# Minibinder variants against an archaeal response regulator

The target is a channel signal transduction response regulator from Nitrososphaerota, possibly one domain of it.

Target sequence: MKLLIVDDNKDITTMLSKFLVMKGFDCTVSNDGKDGMNLIKKGLFDRVILDMSMPDFGGMDIINELEKSNKLKDNKIIIFTASSISEDDVSDLLKKDGVVSLLRKPVQLNELLTAISN

Starting binder: MFAREARAVLSSNASRAEKRRRLDALVEKYGDSIKSGYARQVIAMLDLFMPGDPNEEDLFELAKELVEEELQ

Co-folded model of the target and the binder:
Amino acid sequence: MKLLIVDDNKDITTMLSKFLVMKGFDCTVSNDGKDGMNLIKKGLFDRVILDMSMPDFGGMDIINELEKSNKLKDNKIIIFTASSISEDDVSDLLKKDGVVSLLRKPVQLNELLTAISN
Amino acid sequence: MFAREARAVLSSNASRAEKRRRLDALVEKYGDSIKSGYARQVIAMLDLFMPGDPNEEDLFELAKELVEEELQ
């Protein structure tokens, strides 16, 4: 299973990718929102773990661009965020075809692994 | 030093829950003073994941590798 991790925090992405590779996943990392969007558009990943709070081009910008280009539905995006998101915004995101889960940091490890496997 | 103390915890005979408690205490003890890349990855691991999951054994194996790299 091929995973993409999009998060500007290099400590998180380096650690998380090492852990998921140990669990048997194939991981690619992007630390920049626009770079992450371009990688998602290539359609090479089975799951995308997407942080919402990135400078200059955040997770919502990525989701909006993928929607505009009709590519969001071709993906399985797991939103992974520490930010405060209203219940209405959570509901709206999860209604989108291609957004399969939203997890808040800190997360139960089993919740993350389950979200990736579904 | 964080890495040396963390290695001692990770190499001990303590239960998973006790290892987690001791690692969390070390992060609190040293706080924001930790600047090393490998040590920061261990901190990121502890901040990102809730305690009490059996998969923490694999996280502790990764943490042990990271602190050994730090101490090289």

All structures and effects on binding described here come from prediction, not from laboratory measurement.

## Helix 3 and its neighbours

If R40->M/D47->G is applied to the binder, predicted binding drops sharply. R40, on helix 3, forms a salt bridge with target D11, which neutral methionine only grazes. Position 47 stays marginal to target P106, and binder Q41 loses its hydrogen bond to target K18. The missing charge pair is a likely cost, though glycine may also loosen the helix.

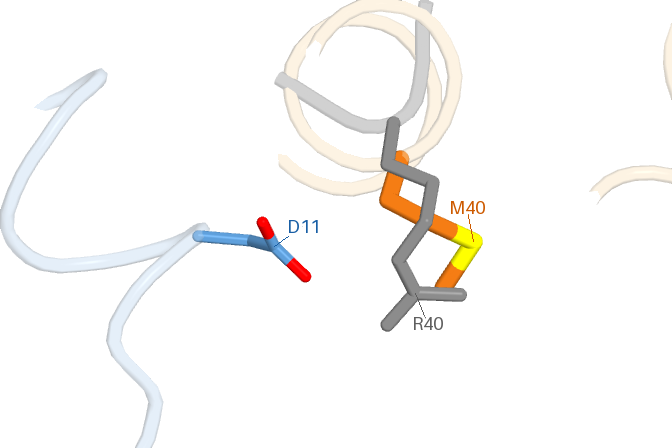
R40->M beside target D11, with the old side chain gray, the new one orange and target residues blue. Throughout, dashed lines are the polar contacts of just the one model drawn; the text goes by what most predictions agree on, which may be fewer bonds.

By the model's reckoning, R40->N/M50->G binds far more weakly than the starting design. Asparagine also gives up the salt bridge to target D11. In the binder's loop, glycine keeps the backbone hydrogen bond to target V107 but sheds M50's packing on target P106, V107 and Q108. Either loss could matter.

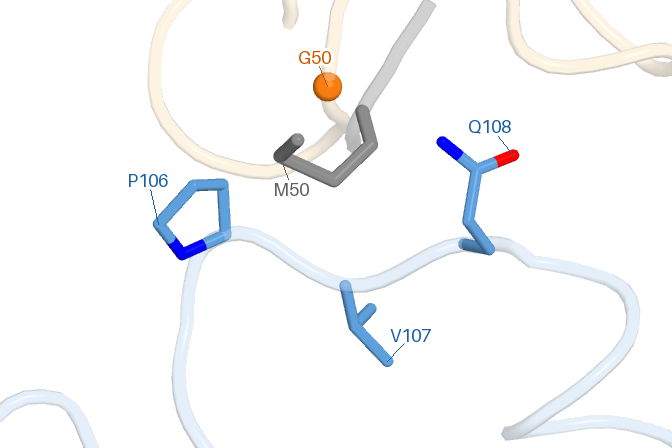
M50->G beside target P106, V107 and Q108.

L48->V/L62->F is a predicted improvement on the starting design and is carried forward. Valine trades target K105 for I12 while keeping M15, F80 and the backbone bond to V107. On helix 4, phenylalanine adds target M15 and M22 to leucine's K18 and F19. Both plausibly fit this hydrophobic surface better, but their contributions cannot be separated.

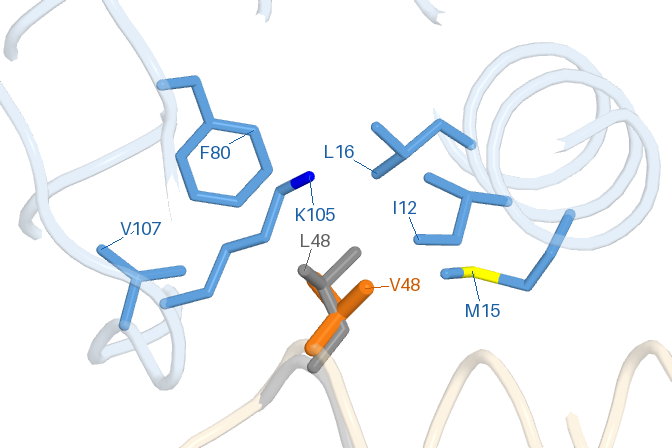
L48->V among target I12, M15, L16, F80, K105 and V107.

## Loop position 49 and helix 4

For F49->M/E65->A, the computed verdict is strongly destabilizing for binding. The model cannot place this variant reliably, so its contacts are unknown. Binder F49 lies against target M15, V107, L109 and L112, whereas E65 only skims target M22, making the lost ring the likelier cause.

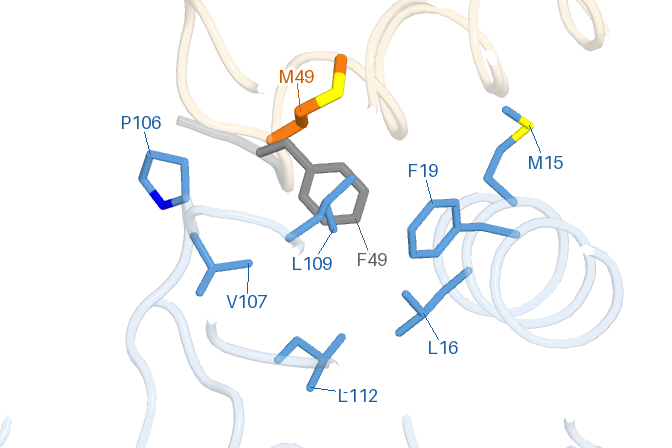
F49->M with target M15, L16, F19, P106, V107, L109 and L112.

With D47->N/F49->L/D58->G/F62->Y, predicted binding falls steeply, and no dependable arrangement emerges. Besides changing peripheral D47, the variant removes F49's ring, gives up D58's salt bridge to target K23 and adds a hydroxyl to a ring in largely nonpolar surroundings. No single culprit can be named.

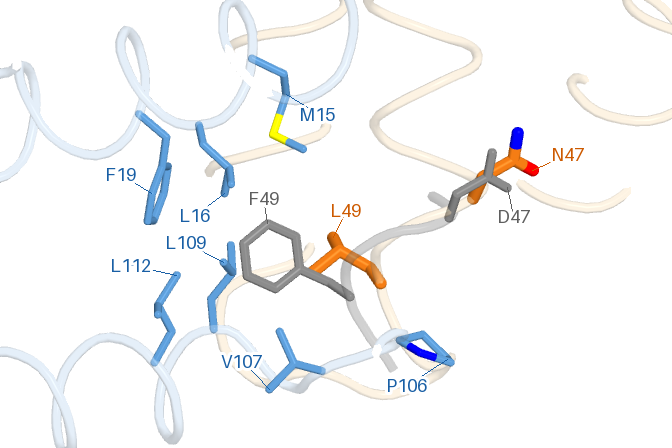
F49->L and D47->N with target M15, L16, F19, P106, V107, L109 and L112.

The model rates Q41->K/F49->R/P54->K/F62->V far weaker than the best design so far and finds no convincing complex. Binder P54 has no steady contact to lose. However, arginine brings charge to F49's hydrophobic site, lysine replaces a hydrogen-bond partner of target K18 with a like charge, and valine removes F62's ring, all plausible penalties.

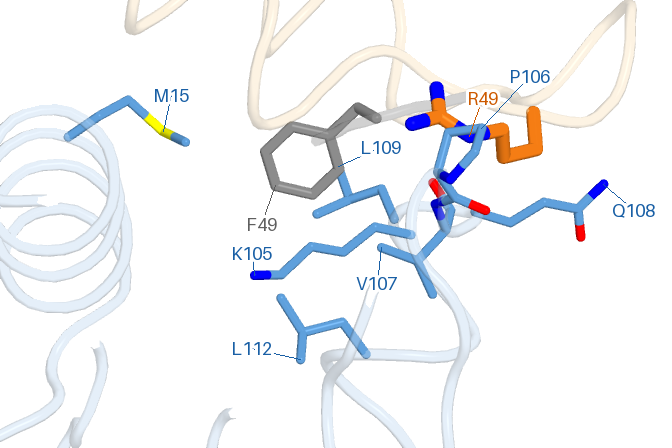
F49->R, laid onto the earlier design's pose, near target M15, K105 to L109, and L112.

D58->E/E65->M improves on the best design so far in prediction and is kept. The longer glutamate holds the salt bridge to target K23 and also packs against target F19. Methionine settles against target M22, which E65 only skimmed. Together they appear to widen helix 4's nonpolar contact without sacrificing its charge pair.

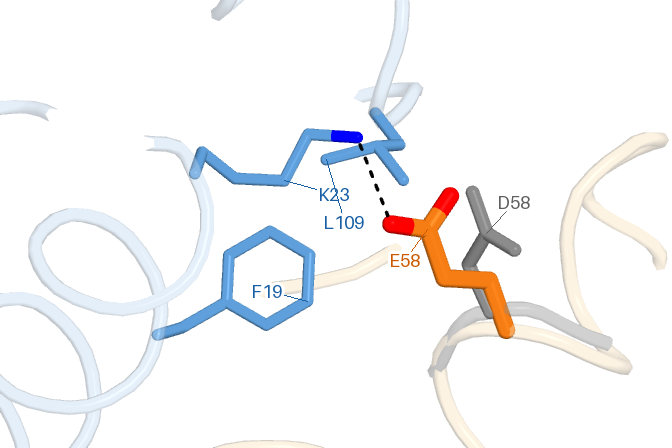
D58->E beside target F19, K23 and L109.

## Helix 3 and the following loop

The computed verdict on Y38->P/A39->S/M50->P/N55->D is stabilizing for binding, and this becomes the best design so far. Neither new residue at 38 or 39 makes steady contact. P50 packs along target P106, V107 and Q108 but, lacking an amide hydrogen, loses the backbone bond to V107. D55 stays on target L109 without N55's hydrogen bond to target N110. Elsewhere, binder P54 reaches target Q108, and binder E69 forms a salt bridge with target K18. These gains, or a stiffer loop, may outweigh the lost bonds.

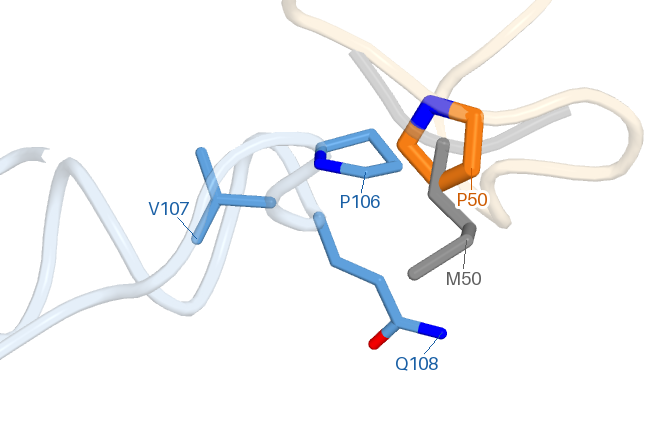
M50->P beside target P106, V107 and Q108.

If D47->I/V48->N is applied, predicted binding goes down steeply. The binder shifts, I47 finds no steady partner, and binder R40 leaves target D11. N48 only brushes target Q108, abandoning valine's contacts with target I12, M15, F80 and V107. A polar amide probably suits that hydrophobic site poorly.

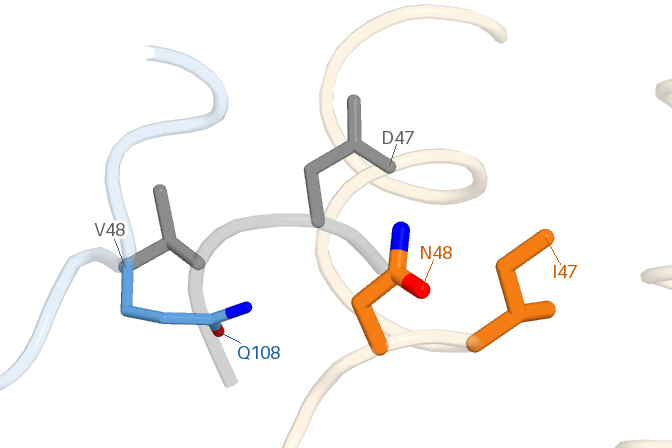
V48->N and D47->I near target Q108, with the old binder laid onto the new pose.

By the model's estimate, R40->A/V48->L/D53->L/F62->L is a much weaker binder than the best design so far. A40 loses the salt bridge to target D11, and L48 moves from target I12 and M15 toward K105. L53 cannot hydrogen-bond to the target L109 backbone as aspartate does, and L62 gives up target K18 and M22. The damage is probably shared.

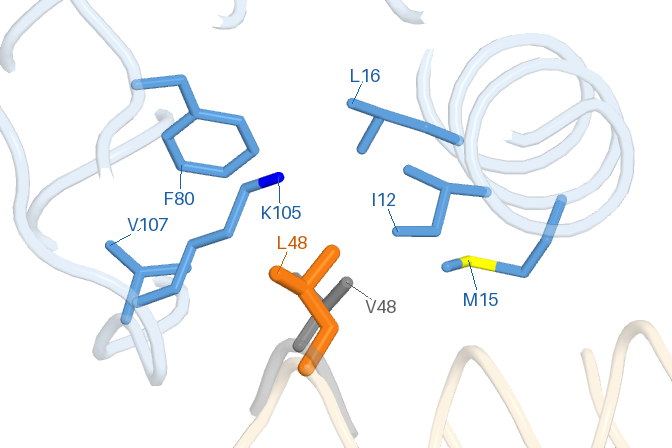
V48->L among target I12, M15, L16, F80, K105 and V107.

Q41->A/V48->L is a predicted regression, though a less severe one. Alanine retains target M15 but loses T14 and K18, including the hydrogen bond. Leucine exchanges target I12 for L16 and K105, while binder P50 and P54 lift off target Q108. The bulkier side chain may displace the loop, but Q41's loss could equally be responsible.

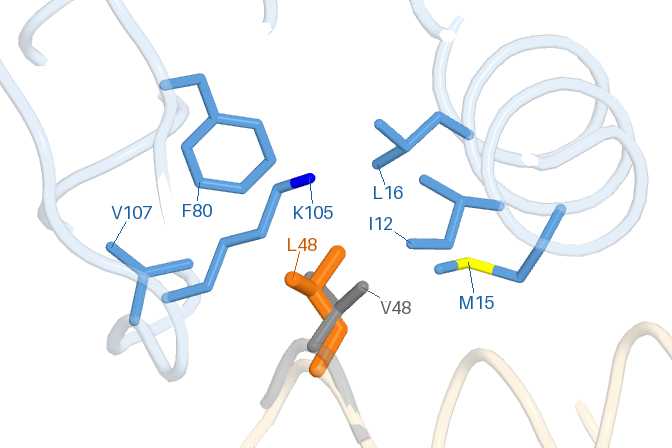
V48->L, from the variant with Q41->A, among target I12, M15, L16, F80, K105 and V107.

## The two helices and their charge pairs

A44->L/E58->D is computed to be strongly destabilizing for binding. D58 still packs on target F19 and pairs with target K23. L44 loses alanine's contact with target M15, and nearby binder R40 loses its salt bridge to target D11. This suggests that position 44 has too little room for leucine.

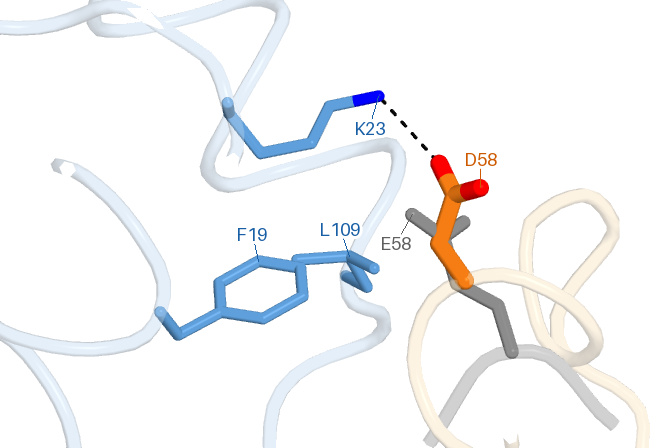
E58->D beside target F19, K23 and L109.

With R40->L/A44->Q/E58->S/M65->A, binding is expected to fall sharply. L40 still packs on target D11 but cannot pair with its charge, and serine gives up the salt bridge to target K23. Q44 loses target I12, and A65 no longer reaches target M22. Both helices appear to lose their grip.

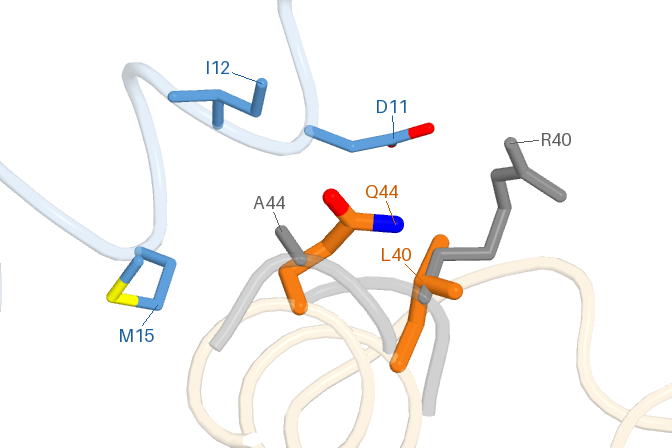
A44->Q and R40->L beside target D11, I12 and M15.

In the model, R40->D/Q41->R/F62->A/L66->V binds far more weakly than the best design so far, with no trustworthy placement. The mutations would set like charges against target D11 and K18, which probably repels both. Alanine also removes F62's broad packing, while binder L66 has only a glancing contact with target K18 to lose.

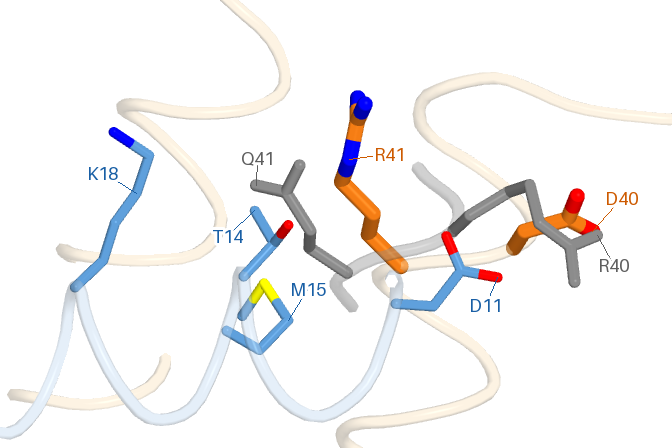
Q41->R and R40->D with target D11, T14, M15 and K18.

## The loop and the helix contacts around it

P50->I/F62->V is a large predicted regression. Isoleucine keeps proline's packing and restores the backbone bond to target V107, yet valine loses target M15. Binder R40 and Q41 also lose their polar links to target D11 and K18. The smaller residue at 62 or a looser loop may unsettle helix 3.

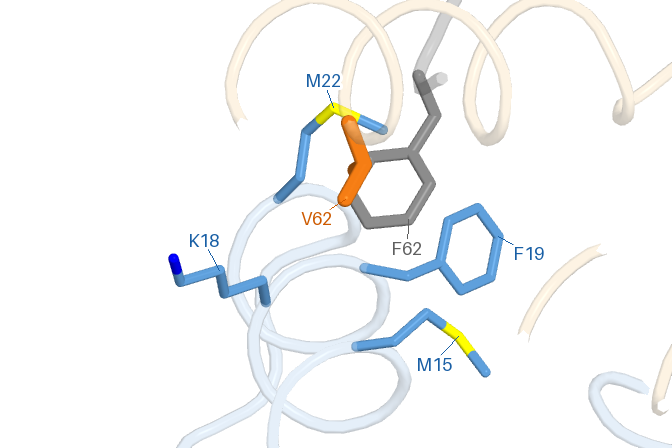
F62->V beside target M15, K18, F19 and M22.

For F49->L/D55->G/E58->Q/F62->L, the predicted effect on binding is heavily destabilizing, and the binder's position is unresolved. Both rings flanking target M15 are gone, glutamine cannot form a salt bridge with target K23, and glycine removes the side chain resting on target L109. Every replacement of F49 tried has left the complex this uncertain, though always alongside other mutations.

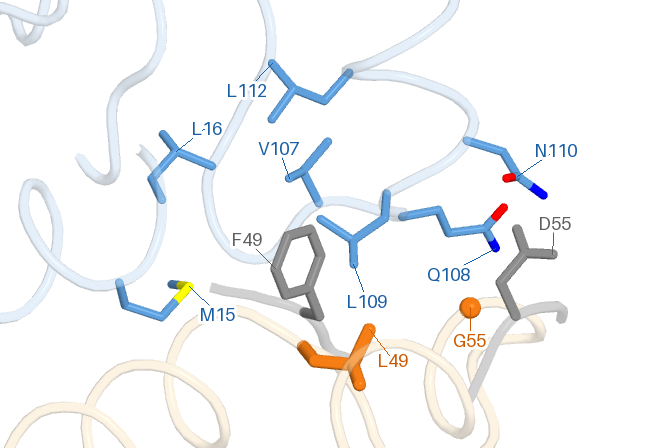
F49->L and D55->G with target M15, L16, V107 to N110, and L112.

If Q41->K/D53->L/D55->L/L59->V is applied, predicted binding declines greatly. K41 keeps its packing but loses the hydrogen bond to target K18. L53 forfeits the bond to the target L109 backbone, L55 loses steady contact, and V59 no longer reaches target F19. Binder F49 also comes away from target M15, V107 and L112, suggesting that these neighbours help seat it.

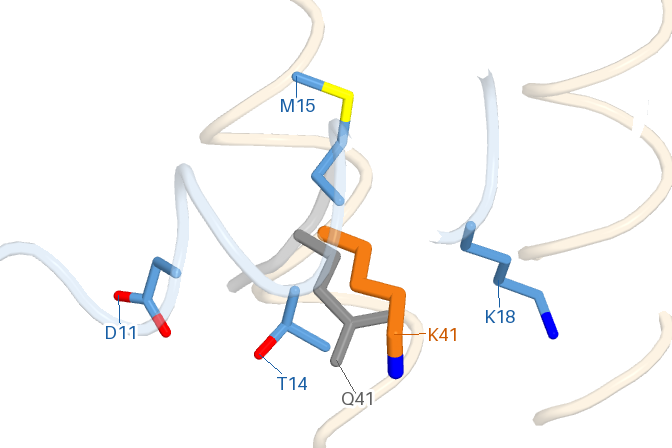
Q41->K beside target D11, T14, M15 and K18.

## The overall best design

The best design carries Y38->P/A39->S/L48->V/M50->P/N55->D/D58->E/L62->F/E65->M. It is predicted to bind far better than the start, with a confidently modelled interface.

Final binder: MFAREARAVLSSNASRAEKRRRLDALVEKYGDSIKSGPSRQVIAMLDVFPPGDPDEEELFEFAKMLVEEELQ

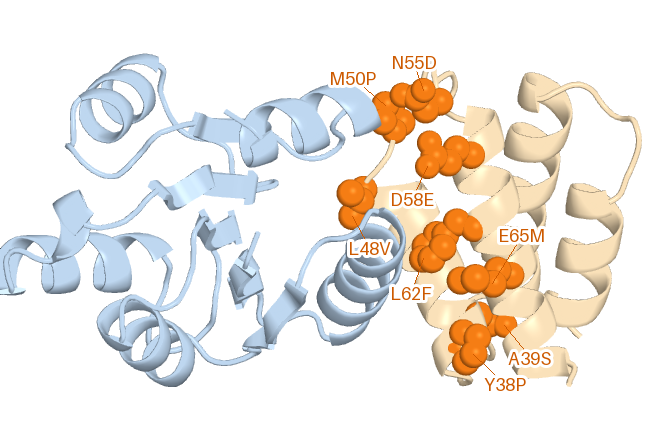
The final complex, with the target pale blue, the binder pale orange and the side chains that differ from the start as orange spheres.

## What this target wants

No mutation was tested alone, so these preferences are inferred from combinations.

The predictions favor a closely fitted hydrophobic centre around target M15. Binder positions 49 and 62 suit phenylalanine, 48 a compact valine that reaches target I12 and F80, and 44 a small alanine. M45, L59 and M65 extend the packing over target M15, F19 and M22.

Around that centre, they favor complementary polar groups: binder R40 against target D11, Q41 and E69 against target K18, and E58 against target K23. In the loop, P50 follows target P106 to Q108, while D53 and D55 meet target L109.

Variants fare worse in prediction when they replace either phenylalanine, enlarge position 44, make 48 polar, swap the loop aspartates for leucine, remove the salt bridges or put like charges opposite target D11 and K18.